# Notebook: a nanobody against a GntR family transcriptional regulator

Target, a GntR family transcriptional regulator from Bacillales (possibly one domain of it): MLELTPNLNVNSKKALYVQLYEYIKKEIKDGSIVPFTKLPAKRKLAIHLQVSKNTVEAAYEQLLAEGYIESISRKGYFVCKIEQMLFCMQD

Starting nanobody: QVQLVESGGGSAQPGGSLRLSCAVSGSLSGLAKMGWFRQAPGKQRELVARINKALNLINYADSVKGRFTISRDNGWNTVYLQSNSLKPEDSAVYYCNVIIFNKNTLRVEKYWGQGTQVTVSS

Co-folded model of the target and the binder:
């Protein structure tokens, strides 16, 4: 099971969703999270990190828009392979 | 709010060329991807070419590789599709597409132009 351990700071000027997004993005880009890895369900991750579901949703939405992850209907969110990012179609 | 206006469509002979342009106005904050799709009568809309700004990657449909080139200006206010060695099967309405992560609503937004017709004689 993928374990995400961001150091989220509620006192930072940077919104929590940005902090979470930047953490996941960095882990993908440096290979700590490998392609095709399933990210945690949004609600489960929100509980684990003690943040709102909206925080996780915003982070995941930005990762989707930028092509780092894809949504597979009824299966969840998966990390894209960088050389195949444009083929990780969100629609 | 983003608006897209395509131009440069028209008629061509087989082997000819057309250059499509898409003028983009409005806020580009959160811009993630820009691209071209096309739809022929009776067919589903298909990806032609796309620039992923976040990843600095460009991708083409197999059917247009080596013949079409996507590009943009430095400000991302215009995206182009240079369409060379045109074939009758390239005939379609071509649509510009922009994908933005809206930092205010925290939602992905997809914008489409009105389309421009490309017709290649058979």
């Amino acid at each position: 099971m993928l374990e995400l351990t961001p150091n989220l700071n509620v006192n930072s000027k940077k919104a929590l969703y940005v902090q979470l997004y930047e953490y996941i993005k960095k882990e993908i880009k440096d290979g700590s999270i490998v392609p095709f890895t399933k990210l945690p369900a949004k609600r489960k991750l929100a509980i684990h990190l003690q943040v709102s579901k909206n925080t996780v949703e915003a982070a995941y939405e930005q990762l989707l828009a930028e092509g780092y992850i894809e949504s597979i209907s009824r299966k969840g969110y998966f990390v894209c392979k960088i050389e195949q990012m444009l083929f990780c179609m969100q629609d | 709010q983003v608006q897209l206006v395509e131009s440069g469509g028209g008629s061509a002979q087989p082997g000819g060329s057309l250059r499509l342009s898409c003028a983009v106005s409005g806020s580009l904050s959160g811009l993630a991807k820009m691209g071209w799709f096309r739809q022929a009568p009776g067919k589903q809309r298909e990806l032609v070419a796309r620039i992923n700004k976040a990843l600095n990657l460009i991708n083409y449909a197999d059917s247009v590789k080596g013949r079409f080139t996507i590009s943009r200006d430095n400000g991302w206010n215009t995206v182009y599709l240079q369409s060379n060695s045109l074939k009758p099967e390239d005939s379609a309405v071509y649509y510009c597409n922009v994908i933005i992560f809206n930092k205010n609503t925290l939602r992905v937004e997809k914008y489409w132009g009105q389309g421009t017709q490309v017709t290649v004689s058979s």

Structures and binding changes alike are computed with a structure prediction model, not measured in the lab. Residues are numbered sequentially along each chain.

## Round 1: F101W

The substitution F101W, in the binder's CDR3, is predicted to be harmful, and the starting design remains the running best. F101 lies against the target's helical residues Y17, E61 and Q62. W101 keeps all three, reaches A58 and adds a hydrogen bond to Q62. Meanwhile binder residues A32, N59 and V108 lose contacts with A65, F87 and E61 respectively. The larger tryptophan may crowd the site, gaining locally while disturbing its neighbors.

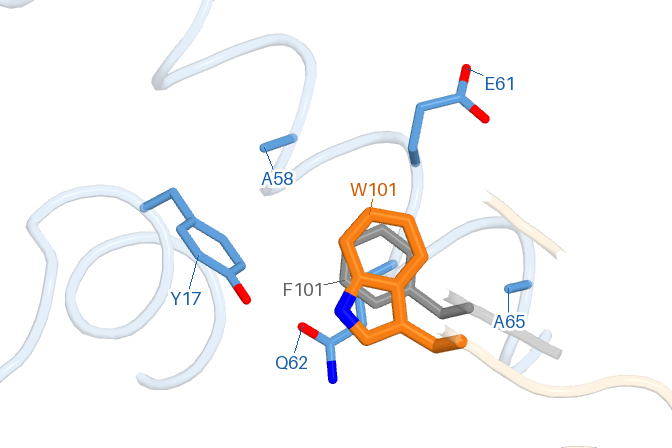
Close-up of F101W, with the old side chain in gray, the new one in orange and the target's Y17, A58, E61, Q62 and A65 in blue. The close-ups each come from a single predicted structure, whose polar contacts are dashed; the description keeps to bonds found in a majority of the models.

## Round 2: N52L/I58T

Two CDR2 substitutions, N52L and I58T, are together predicted to be neutral, so neither is carried forward. In the running best, the side chain of N52 hydrogen-bonds to the backbone of the target's E66; L52, which has no polar group to offer, only grazes E66 and G67. Position 58 has no lasting contact before or after. Binder residue A54 gains packing against the target's Y68, while N59 loses F87. These small exchanges may offset one another.

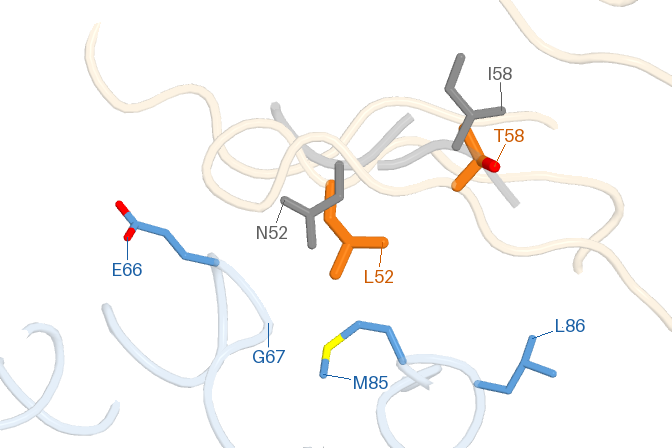
Close-up of N52L/I58T, with the target's E66, G67, M85 and L86 drawn.

## Round 3: T105R

T105R, in CDR3, is computed to be neither favorable nor unfavorable, and the running best stands. Neither T105 nor R105 holds a steady contact with the target. The new arginine is long and positively charged, but it appears to find no partner here, which would fit the lack of effect.

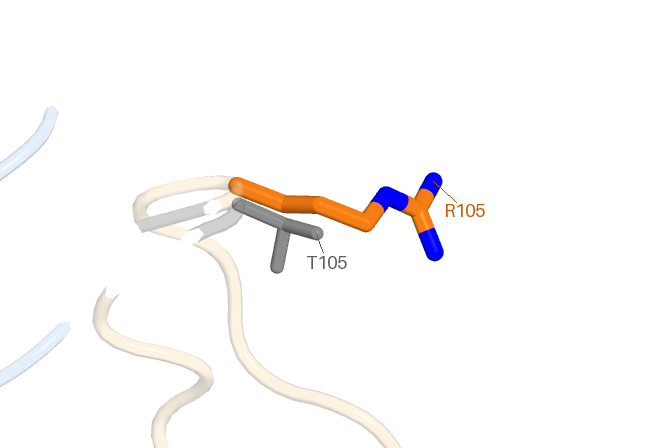
Close-up of T105R; no target residue is close enough to be drawn.

## Round 4: R50H/F101M

R50H in CDR2 and F101M in CDR3 are tried together, and the pair is predicted to destabilize the complex strongly. It is not kept. R50 makes only marginal contact with the target's M89, whereas F101 packs against Y17, E61 and Q62. With both changed, the model cannot place either new side chain reliably. Losing the aromatic ring at 101 may contribute, since methionine is flexible and has no flat face, but the pair does not separate the two effects.

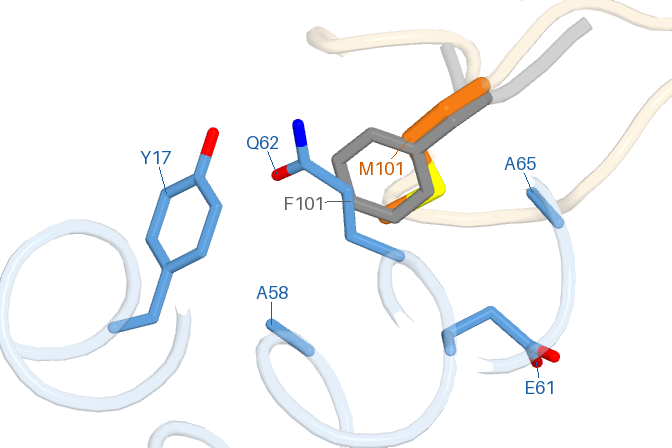
Close-up of F101M from the R50H/F101M pair, with the target's Y17, A58, E61, Q62 and A65 drawn.

## Round 5: R50E/L55Q

The CDR2 pair R50E and L55Q is predicted to be helpful, and both substitutions enter the running best. L55 packs on the target's loop residues Y68 and M85. Q55 keeps Y68, gives up M85, and its side chain hydrogen-bonds to the backbone of E66 and G67. E50 has no steady contact, replacing an arginine that only brushed M89. Nearby, binder residue N56 now meets M89, and I58 takes up packing on F87 as N59 loses it. Glutamine's polar side chain plausibly suits the exposed backbone here, though R50E may share the credit.

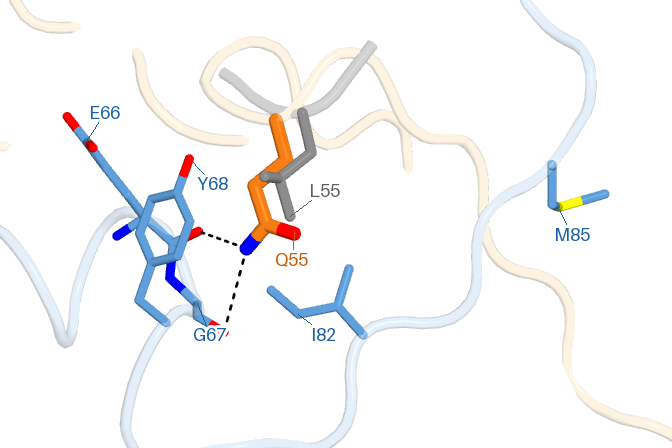
Close-up of L55Q from the R50E/L55Q pair, with the target's E66, G67, Y68, I82 and M85 drawn.

## Round 6: N59M/V108A

N59M in CDR2 and V108A in CDR3 together raise predicted affinity, and both join the running best. N59 lightly touches the target's E83 and M85; M59 keeps only a light touch on E83. V108 packs on E61 and A65, and its backbone hydrogen-bonds to E61. A108 preserves that backbone bond and the A65 packing but loses the packing on E61. The listed contacts shrink slightly, so they do not explain the gain, nor show which substitution matters.

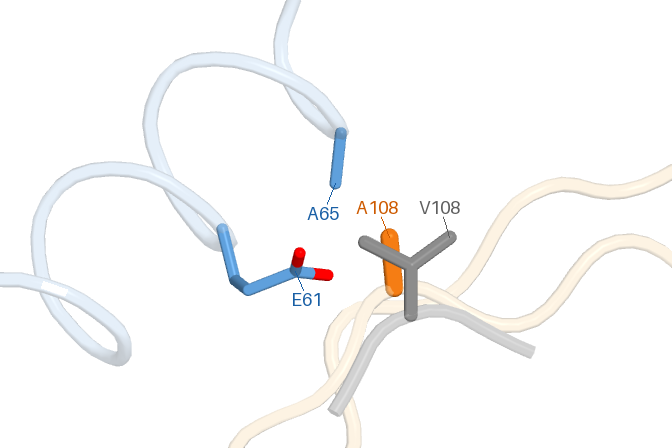
Close-up of V108A from the N59M/V108A pair, with the target's E61 and A65 drawn.

## Round 7: N52I/R107Y

N52I in CDR2 is combined with R107Y in CDR3; the predicted effect is strongly negative, and the running best is unchanged. I52 loses the side-chain hydrogen bond to the backbone of the target's E66 and only skims E66 and M85. Y107 packs on E61, which R107 barely reached, while binder residue A108 loses its packing on A65. Replacing a positive residue beside acidic E61 may hurt, but so may the change at 52. The lost N52 bond alone is a doubtful explanation, because N52L also lost it in Round 2 without a net penalty.

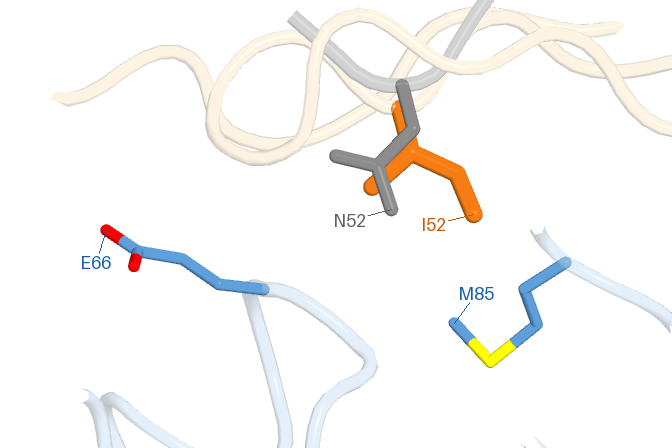
Close-up of N52I from the N52I/R107Y pair, with the target's E66 and M85 drawn.

## Round 8: L57G/R107L

L57G in CDR2 and R107L in CDR3 are jointly predicted to be harmful, so neither is retained. L57 lightly touches the target's I82 and M85; G57, without a side chain, only grazes F87. L107 packs on E61 more fully than R107 did. That extra contact brings no net benefit, perhaps because leucine cannot offer E61 a positive charge. The loss at 57 could equally be responsible.

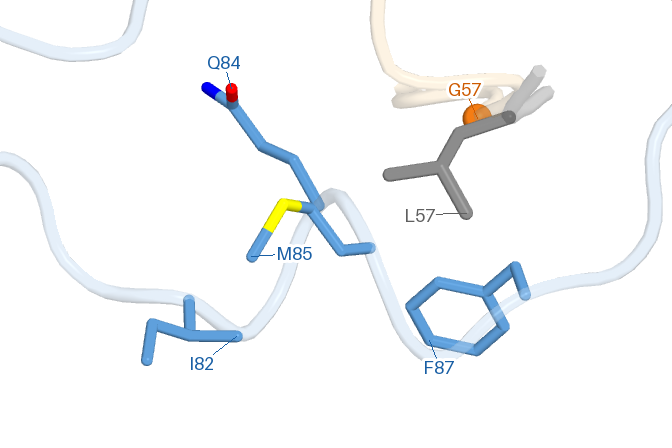
Close-up of L57G from the L57G/R107L pair, with the target's I82, Q84, M85 and F87 drawn.

## Round 9: F101H/A108G

Two CDR3 substitutions, F101H and A108G, are computed to be highly unfavorable together, and the running best holds. F101 packs on the target's Y17, E61 and Q62, while A108 packs on A65 and holds E61 through a backbone hydrogen bond. Neither replacement is placed with confidence. Glycine may loosen the loop and histidine is more polar than phenylalanine, but their shares cannot be separated.

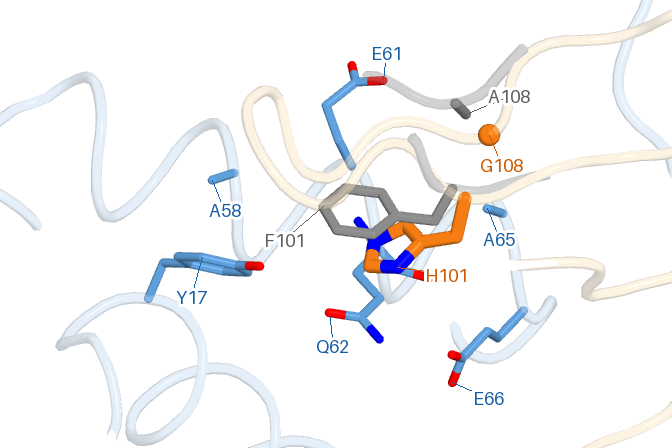
Close-up of F101H/A108G, laid onto the earlier design's pose, with the target's Y17, A58, E61, Q62, A65 and E66 drawn.

## Round 10: F101W/L106I

F101W returns, now alongside L106I, also in CDR3. Predicted affinity decreases, and neither change is adopted. W101 still packs on the target's Y17, E61 and Q62 and adds hydrogen bonds to Y17 and Q62. I106 keeps L106's packing on Y17 and A58. Elsewhere, binder residue A32 loses A65, and A108 loses both its backbone bond to E61 and its packing on A65. As in Round 1, tryptophan's bulk may displace its neighbors; the contribution of L106I remains unclear.

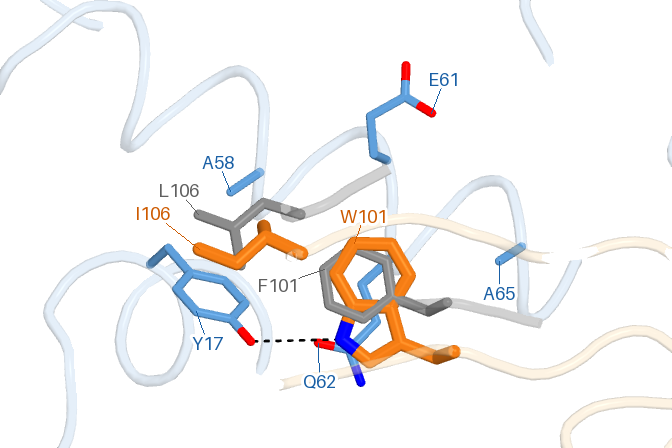
Close-up of F101W/L106I, with the target's Y17, A58, E61, Q62 and A65 drawn.

## Round 11: K33R

K33R, a single substitution in CDR1, is predicted to stabilize the complex by a large margin and becomes part of the running best. K33 only skims the target's A65 and G67. The side chain of R33 hydrogen-bonds to the backbone of L64 and A65 and packs on G67. Arginine keeps the positive charge but has more hydrogen-bonding groups than lysine, a likely reason for the gain.

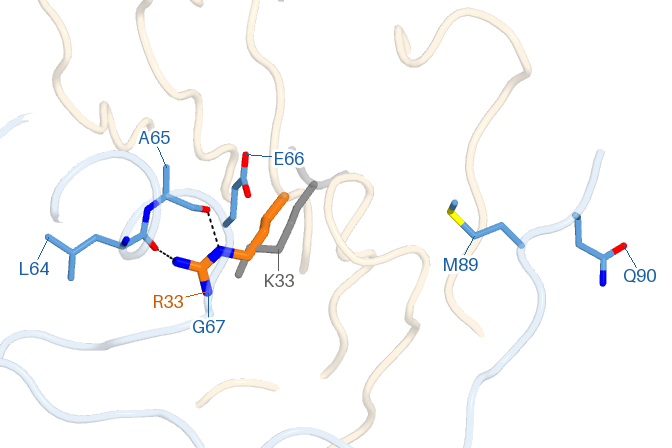
Close-up of K33R, with the target's L64, A65, E66, G67, M89 and Q90 drawn.

## Round 12: F101L

F101L, tested alone in CDR3, is predicted to be very harmful, and F101 stays. L101 packs on the target's Q62 and A65 but loses the contacts F101 makes with Y17 and E61. Leucine is hydrophobic but not aromatic, so greasiness alone seems insufficient at this position.

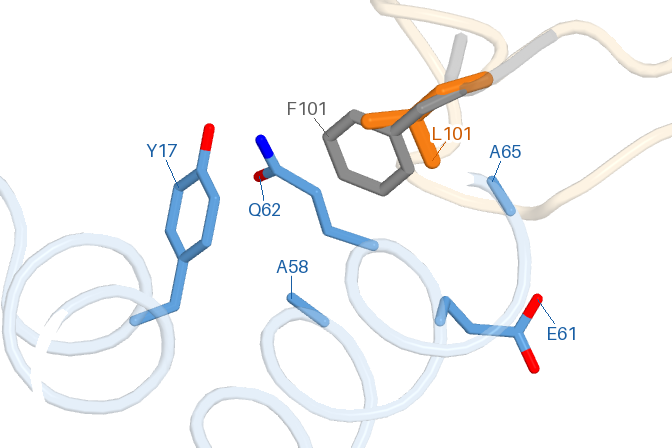
Close-up of F101L, with the target's Y17, A58, E61, Q62 and A65 drawn.

## Round 13: F101G

With F101G as the only change, the complex is predicted to be strongly destabilized; the running best is kept. Glycine removes the whole side chain that packs on the target's Y17, E61 and Q62, and the model no longer places position 101 reliably. The missing ring is the simplest explanation, though added loop flexibility may contribute.

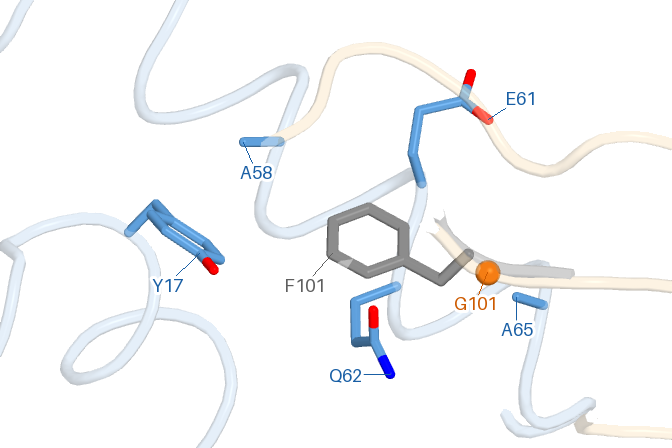
Close-up of F101G, with the target's Y17, A58, E61, Q62 and A65 drawn.

## Round 14: R33V/F101Y

R33V in CDR1 and F101Y in CDR3 form a pair whose predicted effect is severely negative, and both are dropped. R33 hydrogen-bonds to the backbone of the target's L64 and A65 and packs on G67; F101 packs on Y17, E61 and Q62. Neither V33 nor Y101 settles into a trustworthy position. Valine's side chain cannot hydrogen-bond, a plausible source of loss, but tyrosine's own effect remains untested.

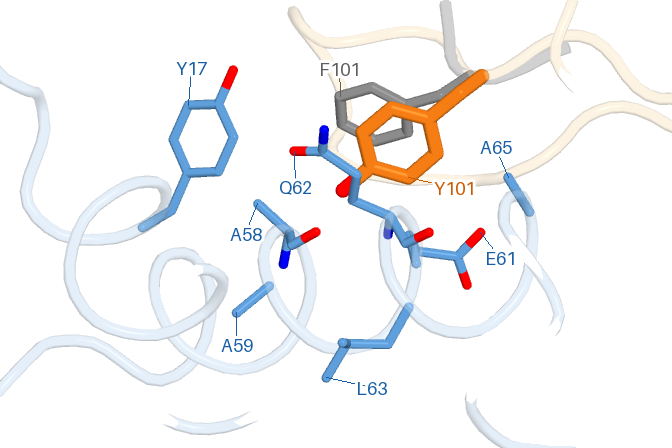
Close-up of F101Y from the R33V/F101Y pair, laid onto the earlier design's pose, with the target's Y17, A58, A59, E61, Q62, L63 and A65 drawn.

## Round 15: F101W

F101W is tried alone again, this time with R33 in place, and is computed to be unfavorable. The running best keeps F101. W101 packs on the target's Y17, A58, E61, Q62 and A65 and hydrogen-bonds to Q62, yet binder residue A32 loses its packing on A65. Excess size remains a reasonable suspicion, since richer contacts at 101 again fail to bring a gain.

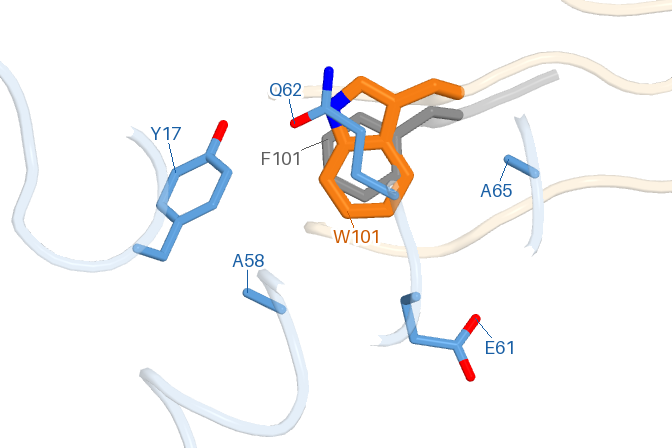
Close-up of F101W, with the target's Y17, A58, E61, Q62 and A65 drawn.

## Round 16: I58T

I58T, alone in CDR2, is predicted to be harmless but brings no gain, so I58 is retained. I58 packs on the target's F87 and M89; the smaller, more polar T58 has no steady contact. The pose shifts: binder residue M59 gains packing on M85, while R33 loses G67. That rearrangement may compensate for the lost packing.

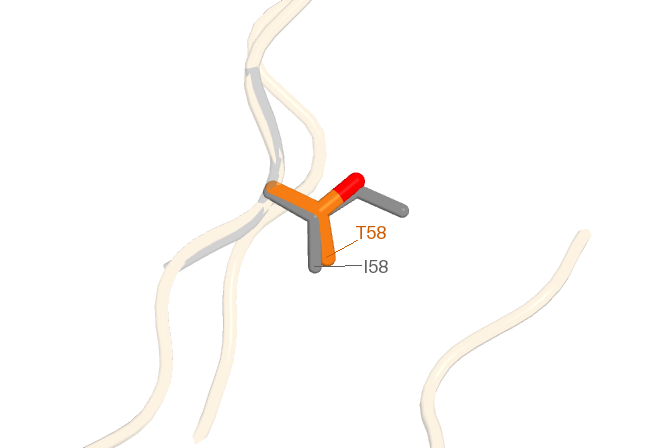
Close-up of I58T, with the old binder laid onto the new pose; no target residue is close enough to be drawn.

## The overall best

The best design is the one reached in Round 11, carrying K33R, R50E, L55Q, N59M and V108A. Its predicted affinity is far above that of the starting nanobody.

Final nanobody: QVQLVESGGGSAQPGGSLRLSCAVSGSLSGLARMGWFRQAPGKQRELVAEINKAQNLIMYADSVKGRFTISRDNGWNTVYLQSNSLKPEDSAVYYCNVIIFNKNTLRAEKYWGQGTQVTVSS

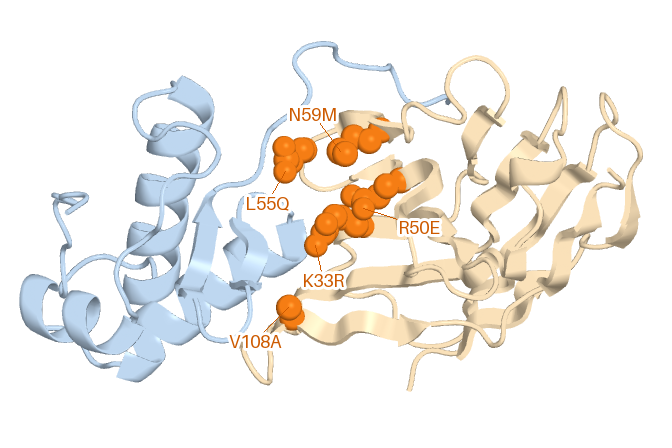
The whole final complex, with the target in pale blue, the binder in pale orange and the side chains that differ from the start as orange spheres.

## What this target wants from a binder

The predictions favor phenylalanine at binder position 101, against the target's Y17, E61 and Q62. Leucine and glycine alone are strongly unfavorable, and tryptophan is too, less severely, despite its added contacts. Methionine, histidine and tyrosine appear only in losing pairs, so their own effects remain open.

At position 33, the clearest gain comes from arginine, whose side chain can hydrogen-bond to the backbone of L64 and A65. Glutamine at 55 plausibly does similar work at E66, though its gain came with R50E. Asparagine at 52 also bonds there, but its importance is uncertain: one pair that removed it was neutral, another strongly harmful.

A small alanine at 108 is compatible with the backbone bond to E61, while glycine there is suspect only as part of a pair. Keeping R107 near acidic E61 looks prudent, since both pairs replacing it lost. Position 58 tolerates threonine, and position 105 gains nothing from arginine.

Overall, the predictions favor a well-fitted aromatic ring on the helices and polar side chains that reach exposed backbone where the helix meets the loop. They advise against judging a substitution by its number of contacts alone.